# Designing a minibinder for ribosome-binding factor A

How can a small protein cover exposed leucines while accommodating the charges around them? This site on bacterial ribosome-binding factor A poses that problem, with a leucine-rich helix beside strands bearing acidic and basic side chains. All structures and outcomes here are computed, and none has been checked by measurement.

Target sequence: MVTGGGKRATRVAELLREQIALILLHKSHDPRLKGLTVTGVEMSPDLKQARVFYLLREGADGEQVRTALKKALGFIKQELAREHLLRVMPEFFFLPDTGLDKAARLEELLHSLEVPESEKEPKG

Starting binder: HNGGMTPREAAILAEAYQLLDEIRAEIRRRVREMGPTDSAMYLLRFYIRLAKRTKRTQKRLEQ

Predicted structure:
């Protein structure tokens, strides 16, 4: 079960990731949320908890985004309920994807070391 | 020895390795707490790619 990530929990997690990303991109009016990338969703085995990982755009204020997500949670749940994806609405926990945030910063650092201000040949 | 590396480049490379360590720690934490979830495996793919890229960059700067 867990080695394949549980077929049901894995599929539900992917559907939630897609739907939450669409809700934030197209249905949220909060500008603090418009640059947000939903990088993953993890469902508890009992499907009662969903951890939603997000990546901030560079320069975004993590505290402002956290506050905005907390205020938007009710709206997100309402939109998800309309899709009939779940029999029981889980508890949602929005967590910064600090790992992917660090990966993005690392990518930027490496870019600055590999490609100086003169970009003579940008193709690989 | 950092060869032809400037102090700025060395500092940036040091920060890059520190970030790699932190990413690896986060992957281990996610696997310990929740198992090898899609999010943990996705982050692992980034880690592997970026670790190789960092080492290549270091070698170029040290030439």
């Amino acid at each position: 079960m867990v080695t394949g990530g549980g077929k049901r929990a894995t599929r539900v997690a992917e559907l939630l990731r897609e739907q939450i990303a669409l809700i934030l991109l197209h249905k949220s009016h909060d500008p603090r949320l418009k640059g947000l990338t939903v990088t993953g969703v993890e469902m508890s085995p009992d499907l009662k908890q969903a951890r939603v990982f997000y990546l901030l755009r560079e320069g975004a204020d993590g505290e402002q985004v956290r506050t905005a997500l907390k205020k938007a949670l009710g709206f997100i749940k309402q939109e998800l309920a309309r899709e009939h994806l779940l029999r029981v609405m889980p508890e949602f926990f929005f967590l910064p994807d600090t790992g992917l945030d660090k990966a993005a910063r690392l990518e930027e650092l490496l870019h600055s070391l590999e490609v100086p201000e003169s970009e003579k040949e940008p193709k690989g | 020895h950092n060869g032809g590396m400037t102090p700025r480049e060395a500092a940036i490379l040091a920060e890059a390795y520190q970030l790699l360590d932190e990413i690896r720690a986060e992957i281990r934490r996610r696997v310990r707490e929740m198992g090898p979830t899609d999010s943990a495996m996705y982050l692992l793919r980034f880690y592997i790619r970026l670790a190789k890229r960092t080492k290549r960059t270091q070698k170029r700067l040290e030439q």

Binder positions 7 to 34 lie in its first helix, 37 in a loop, and 38 to 61 in its second helix. Each trial makes swaps in the binder and is compared with the working design, the best so far.

## Trial 1: M34F + F46E

Problem: Met34 rests on target Glu42 and Arg51, and Phe46 on target Leu100. What do an added ring and an added acid do?

Solution: The prediction is essentially unchanged, so neither stays. Phe34 touches only target Arg51. Glu46 sits near the like-charged target Glu107, possibly offset by a new salt bridge from binder Arg49 to that residue.

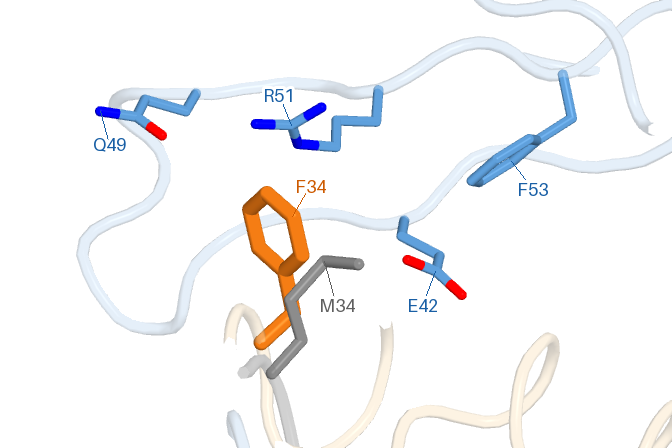
M34F near target Glu42 and Arg51, with old side chains gray, new ones orange and target residues blue. Throughout, dashed lines are the polar contacts of just the one model drawn; the text follows the consensus of the predictions, so the two can differ.

## Trial 2: M34F + D38K

Problem: Met34 meets target Glu42 and Arg51, while Asp38 grazes target Thr10. How does the ring fare alongside a charge reversal?

Solution: The modelled interface improves, and both swaps are kept. Phe34 spreads across target Glu42, Met43, Ser44 and Arg51. Lys38 reaches target Glu14, which plausibly prefers a basic neighbor.

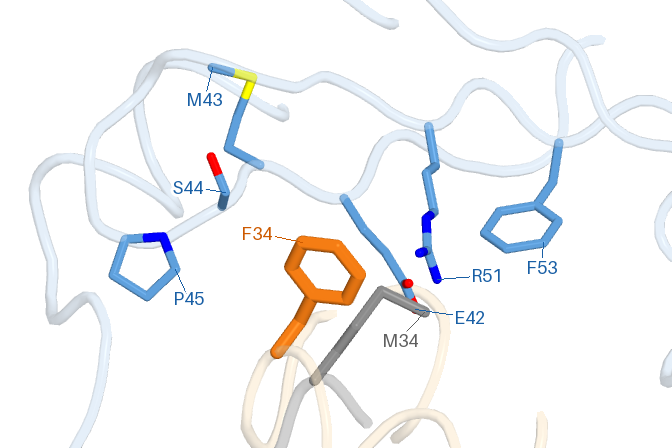
M34F with target Glu42, Met43, Ser44 and Arg51.

## Trial 3: P7K + A16M

Problem: Pro7 has no steady partner, and Ala16 hardly reaches target Leu106 and Leu109. What do longer side chains bring?

Solution: The pair is predicted to weaken binding and is dropped. Lys7 finds no partner, while Met16 covers target Leu106, Leu109, Leu110 and Leu113. Binder Phe34 loses target Met43 and Ser44, which may outweigh that packing.

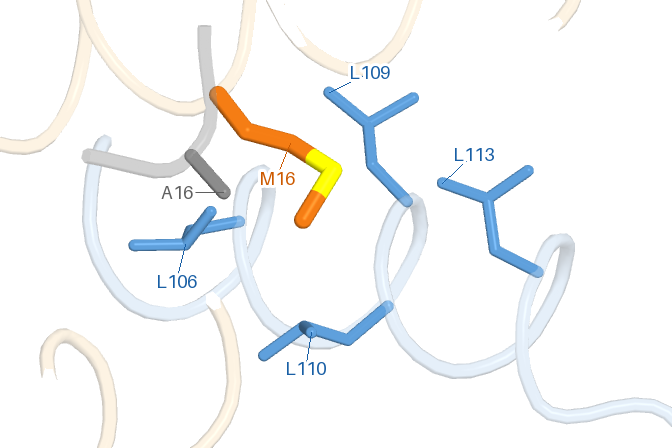
A16M among target Leu106, Leu109, Leu110 and Leu113.

## Trial 4: E9Q + A16M

Problem: Glu9 leans on target Leu113, and Ala16 skims target Leu106 and Leu109. What if methionine comes with a neutral amide?

Solution: This version comes out ahead in the prediction and becomes the working design. Gln9 keeps its contact, and Met16 covers the same leucines, now without cost to Phe34. Filling that nonpolar space probably helps, though the partner swap evidently matters.

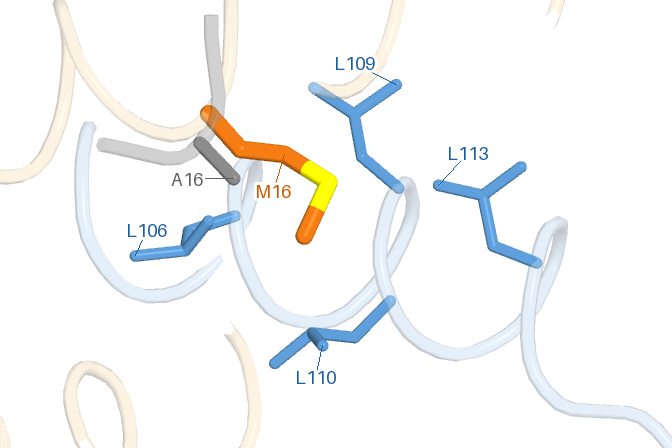
A16M facing target Leu106, Leu109, Leu110 and Leu113.

## Trial 5: I12T + I23A

Problem: Ile12 lies against target Leu109 and Leu113, and Ile23 against target Lys102 and Ala103. Can smaller residues serve?

Solution: The modelled interface deteriorates sharply, and the swaps are discarded. No reliable placement emerges, perhaps because too much nonpolar surface is gone.

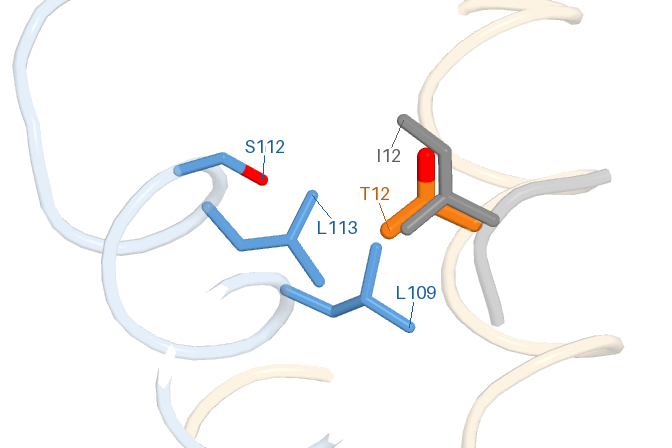
I12T beside target Leu109, Ser112 and Leu113.

## Trial 6: L19E + A40E

Problem: Leu19 nestles among target Lys102, Arg105 and Leu106, and Ala40 brushes target Glu42. Do acids suit these spots?

Solution: They are predicted to be very harmful and are rejected. Glu19 forms a salt bridge with target Lys102, and Glu40 with target Arg51, but Glu40 also approaches the acidic target Glu42. The binder shifts, and its Met16 and Leu20 lose leucine contacts that the bridges apparently cannot replace.

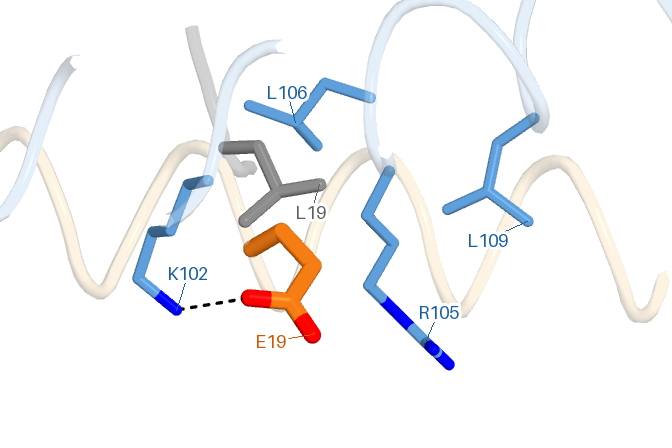
L19E with target Lys102, Arg105 and Leu106.

## Trial 7: L13F + L19M

Problem: Leu13 touches target Leu113, and Leu19 touches target Lys102, Arg105 and Leu106. Are other nonpolar shapes equivalent?

Solution: The variant is far inferior by the score, so the leucines remain. Phe13 keeps its contact, but Met19 loses target Lys102, and binder Gln9 and Thr57 leave target Leu113. Shape seems to matter here as well as hydrophobicity.

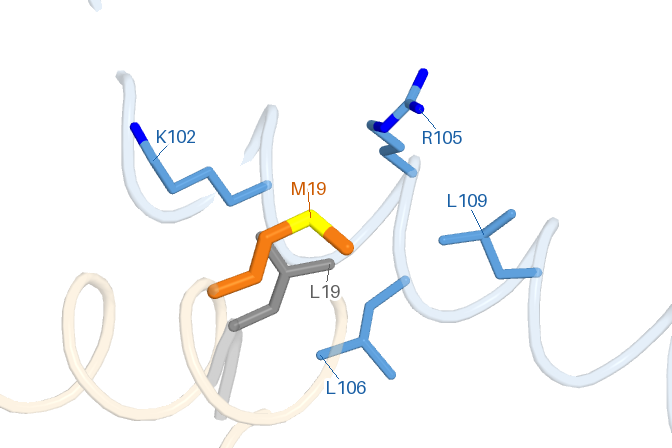
L19M near target Lys102, Arg105 and Leu106.

## Trial 8: P7K + R29K

Problem: Neither Pro7 nor Arg29 contacts the target steadily. Does lysine at both make a difference?

Solution: The pair is predicted to strengthen binding and is adopted. Lys7 remains free, and Lys29 nears the like-charged target Arg51, so neither explains the gain. New hydrogen bonds from binder Glu26 to target Thr98 and the Gly99 backbone may contribute, although Arg30 of the binder loses its bridge to target Asp97.

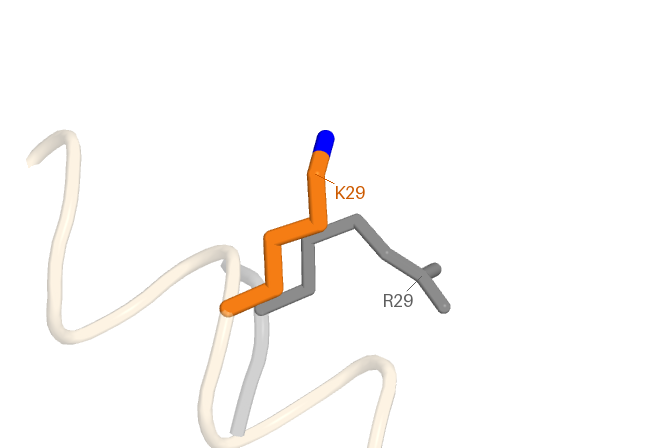
R29K, with no target residue close enough to draw.

## Trial 9: Q9E + F34M

Problem: Gln9 touches target Leu113, and Phe34 spans target Glu42 to Ser44, Gln49 and Arg51. What follows from restoring the starting residues?

Solution: The design falls behind in the prediction and is set aside. Glu9 holds its contact, but Met34 has no steady partner and binder Glu26 loses its hydrogen bonds, suggesting that this end loosens.

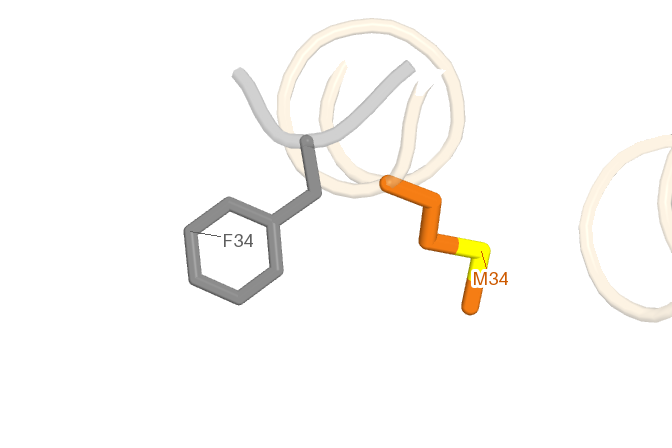
F34M in superimposed designs, with no target residue close enough to draw.

## Trial 10: E26R + L43R + L50R + L61M

Problem: Glu26 hydrogen-bonds to target Thr98 and Gly99. Leu43 meets target Gly99, Leu50 target Ala103 and Leu106, and Leu61 target Leu113. How do arginines and a methionine fare?

Solution: Predicted binding weakens greatly, and none is kept. The binder's position becomes uncertain, plausibly because bulky charges replace nonpolar packing.

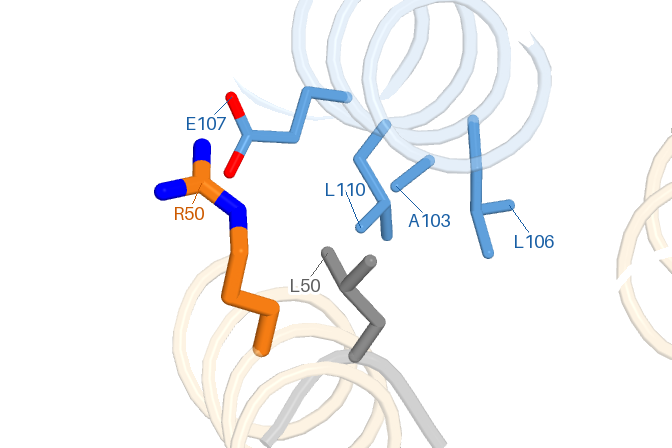
L50R in superimposed designs, near target Ala103, Leu106 and Glu107.

## Trial 11: T37H + S39A + A40S + Y42R

Problem: Thr37 hydrogen-bonds to target Glu42, which Ser39 touches and Ala40 grazes. Tyr42 has no steady partner. What does reworking this turn do?

Solution: The result is superior by the score, and all four carry forward. His37 lies against target Thr10, Glu42 and Met43, hydrogen-bonding to the Met43 backbone. Arg42 bonds to the backbone of target Thr39, while Ala39 and Ser40 make only glancing contact. The backbone bonds may anchor the turn, but no swap is isolated.

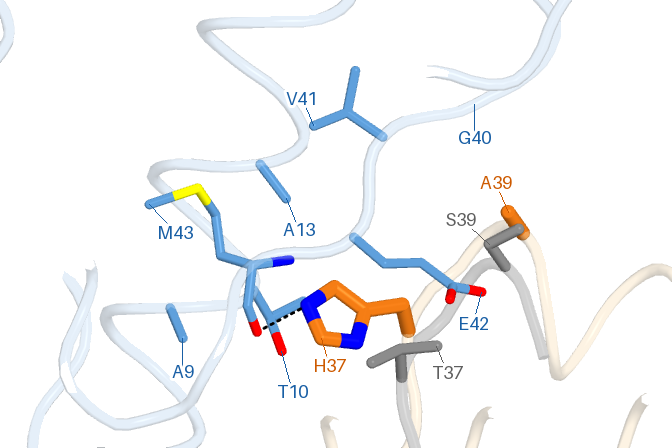
T37H + S39A beside target Thr10, Glu42 and Met43.

## Trial 12: Q9V + E26Q + R30Y + F34D

Problem: Gln9 touches target Leu113, and Glu26 bonds to target Thr98 and Gly99. Arg30 pairs with target Glu42 and rests on target Phe53, while Phe34 covers the neighboring surface. Can the charges be rearranged?

Solution: The set is predicted to be severely harmful and is dropped. No dependable arrangement appears. Removing a salt bridge while adding an acid near target Glu42 is one possible cause.

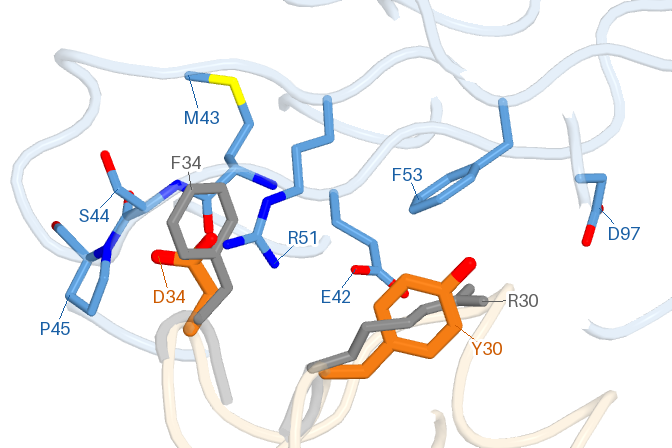
F34D + R30Y in superimposed designs, near target Glu42, Arg51 and Phe53.

## Trial 13: K38N + R42K + R53T + T54W

Problem: Lys38 touches target Glu14, and Arg42 bonds to target Thr39. Arg53 bridges target Glu107 and Glu114, and Thr54 skims target Leu106 and Leu110. What comes of less charge and a large ring?

Solution: The variant lands far behind in the prediction and is rejected. Its docking is unresolved, with lost salt bridges and crowding by tryptophan both possible culprits.

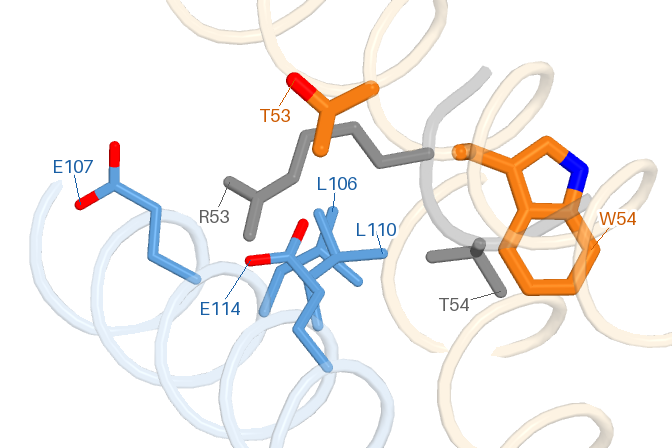
R53T + T54W with target Glu107, Leu110 and Glu114.

## Trial 14: I23V + L50I

Problem: Ile23 meets target Lys102 and Ala103, and Leu50 meets target Ala103, Leu106 and Glu107. Do conservative swaps matter?

Solution: The modelled interface deteriorates, so both are undone. Both new residues lose target Ala103, and binder Phe46 moves toward it from target Leu100. That small alanine probably requires partners with enough reach.

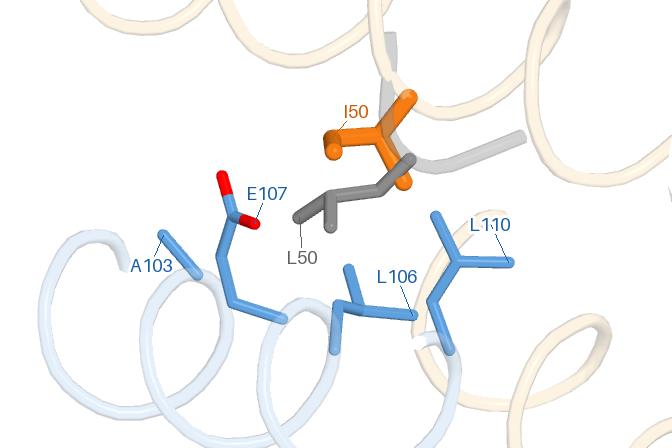
L50I near target Ala103, Leu106 and Glu107.

## Trial 15: M16F + E33D + F34I + R53L

Problem: Met16 covers the target's leucines, Glu33 pairs with target Arg51, and Phe34 lies alongside it. Arg53 bridges target Glu107 and Glu114. How does this reshaping fare?

Solution: It is predicted to weaken binding drastically and is discarded. The model cannot settle on a complex. A rigid ring may fit the leucines poorly, and binder Leu53 cannot form salt bridges.

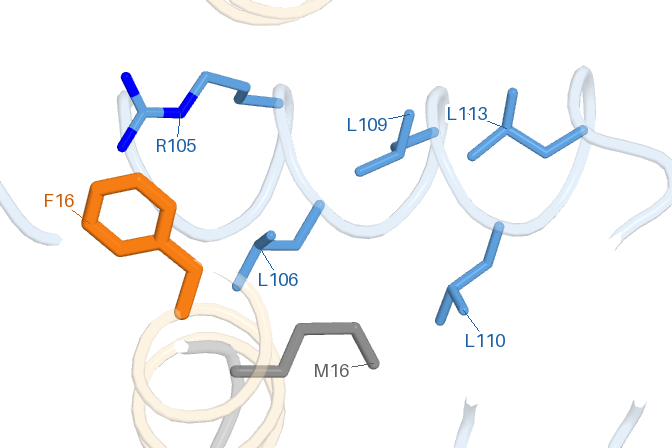
M16F with target Leu106, Leu109, Leu110 and Leu113.

## Trial 16: H37I + T57V

Problem: His37 bonds to the backbone of target Met43, and Thr57 touches target Leu113. What if both become nonpolar?

Solution: By the score the pair is much inferior, and neither stays. Val57 touches target Leu113 and Glu114, but Ile37 loses steady contact. Its side chain cannot hydrogen-bond, which may release the loop.

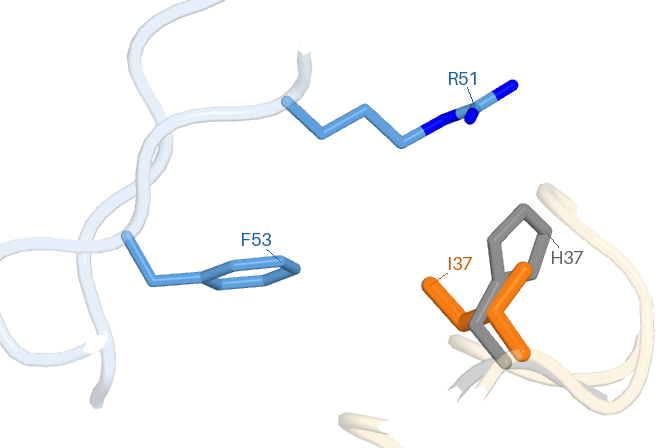
H37I in superimposed designs, with target Arg51 and Phe53.

## Trial 17: E15W + M16V + I23T + S40R

Problem: Glu15 pairs with target Arg105, and Met16 covers the target's leucines. Ile23 meets target Lys102 and Ala103, and Ser40 grazes target Glu42. Can bulk be redistributed?

Solution: The modelled interface deteriorates badly, and the working design stands. No trustworthy contacts emerge. A lost salt bridge and shorter side chains at binder positions 16 and 23 could all contribute.

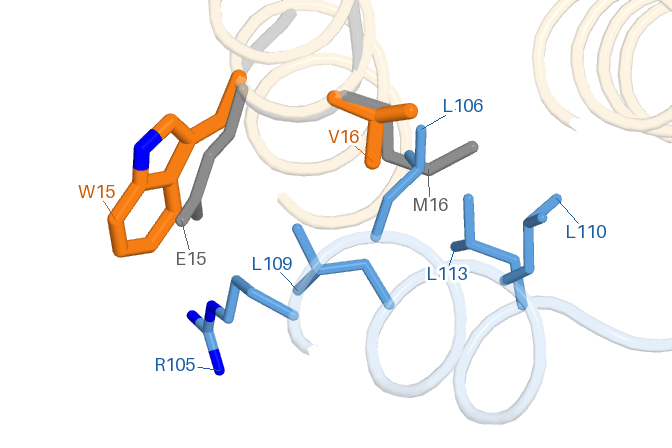
M16V + E15W in superimposed designs, near target Arg105, Leu106 and Leu109.

## Trial 18: Q9I + R60E

Problem: Gln9 touches target Leu113, while Arg60 has no steady partner. What do a nonpolar residue and a charge reversal do?

Solution: They are predicted to be harmless but bring no gain and are not kept. Neither new residue contacts the target steadily, suggesting that both positions are peripheral.

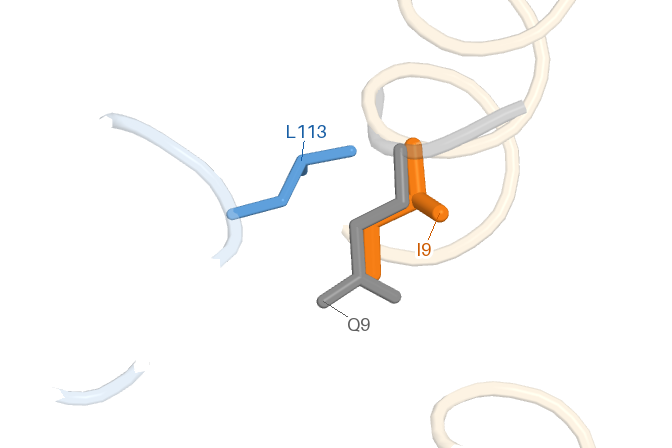
Q9I beside target Leu113.

## Trial 19: E33D + F34M

Problem: Glu33 pairs with target Arg51, and Phe34 spans target Glu42 to Ser44, Gln49 and Arg51. What happens with a shorter acid and a flexible chain?

Solution: The prediction stays about level, leaving the working design unchanged. Asp33 keeps the salt bridge, and Met34 matches the ring's contacts. Unlike in trial 9, methionine suffices, perhaps because the reworked turn supports it.

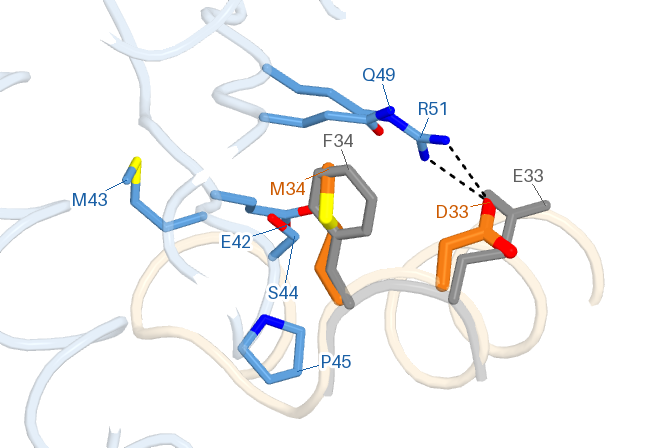
F34M + E33D with target Glu42, Met43 and Arg51.

## What this target wants

The best design is that of trial 11, carrying E9Q + A16M + P7K + R29K + M34F + D38K + T37H + S39A + A40S + Y42R. It is predicted to bind far better than the start, with a confidently modelled interface.

Final binder: HNGGMTKRQAAILAEMYQLLDEIRAEIRKRVREFGPHKASMRLLRFYIRLAKRTKRTQKRLEQ

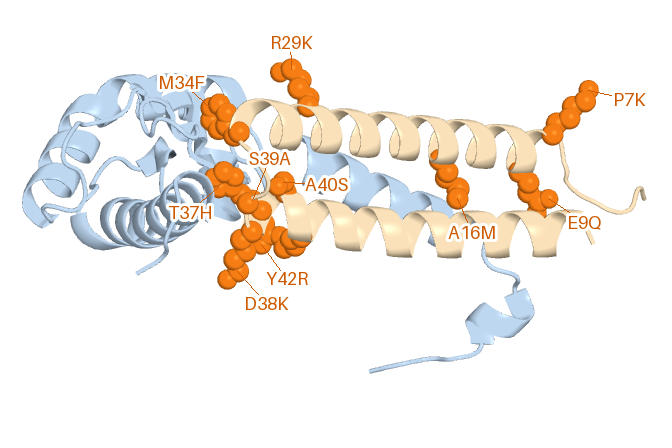
The final complex, with the target pale blue, the binder pale orange and side chains that differ from the start as orange spheres.

The predictions favor well-fitted nonpolar side chains along the target's leucine-rich helix: binder Ile12, Leu13, Met16, Leu19, Ile23 and Leu50. Complementary charges border them, with binder Glu15 and Glu22 facing target Arg105 and Lys102, and binder Arg53 facing target Glu107 and Glu114.

Near the target's strands, they favor phenylalanine or, in the right setting, methionine at binder position 34, flanked by Arg30 and an acid at 33. Binder Glu26, His37 and Arg42 supply hydrogen bonds to the target's backbone.

Because swaps came in groups, individual roles remain inferences. The predictions argue against shrinking, reshaping or charging the central nonpolar residues, removing the bordering salt bridges, or making binder position 37 nonpolar.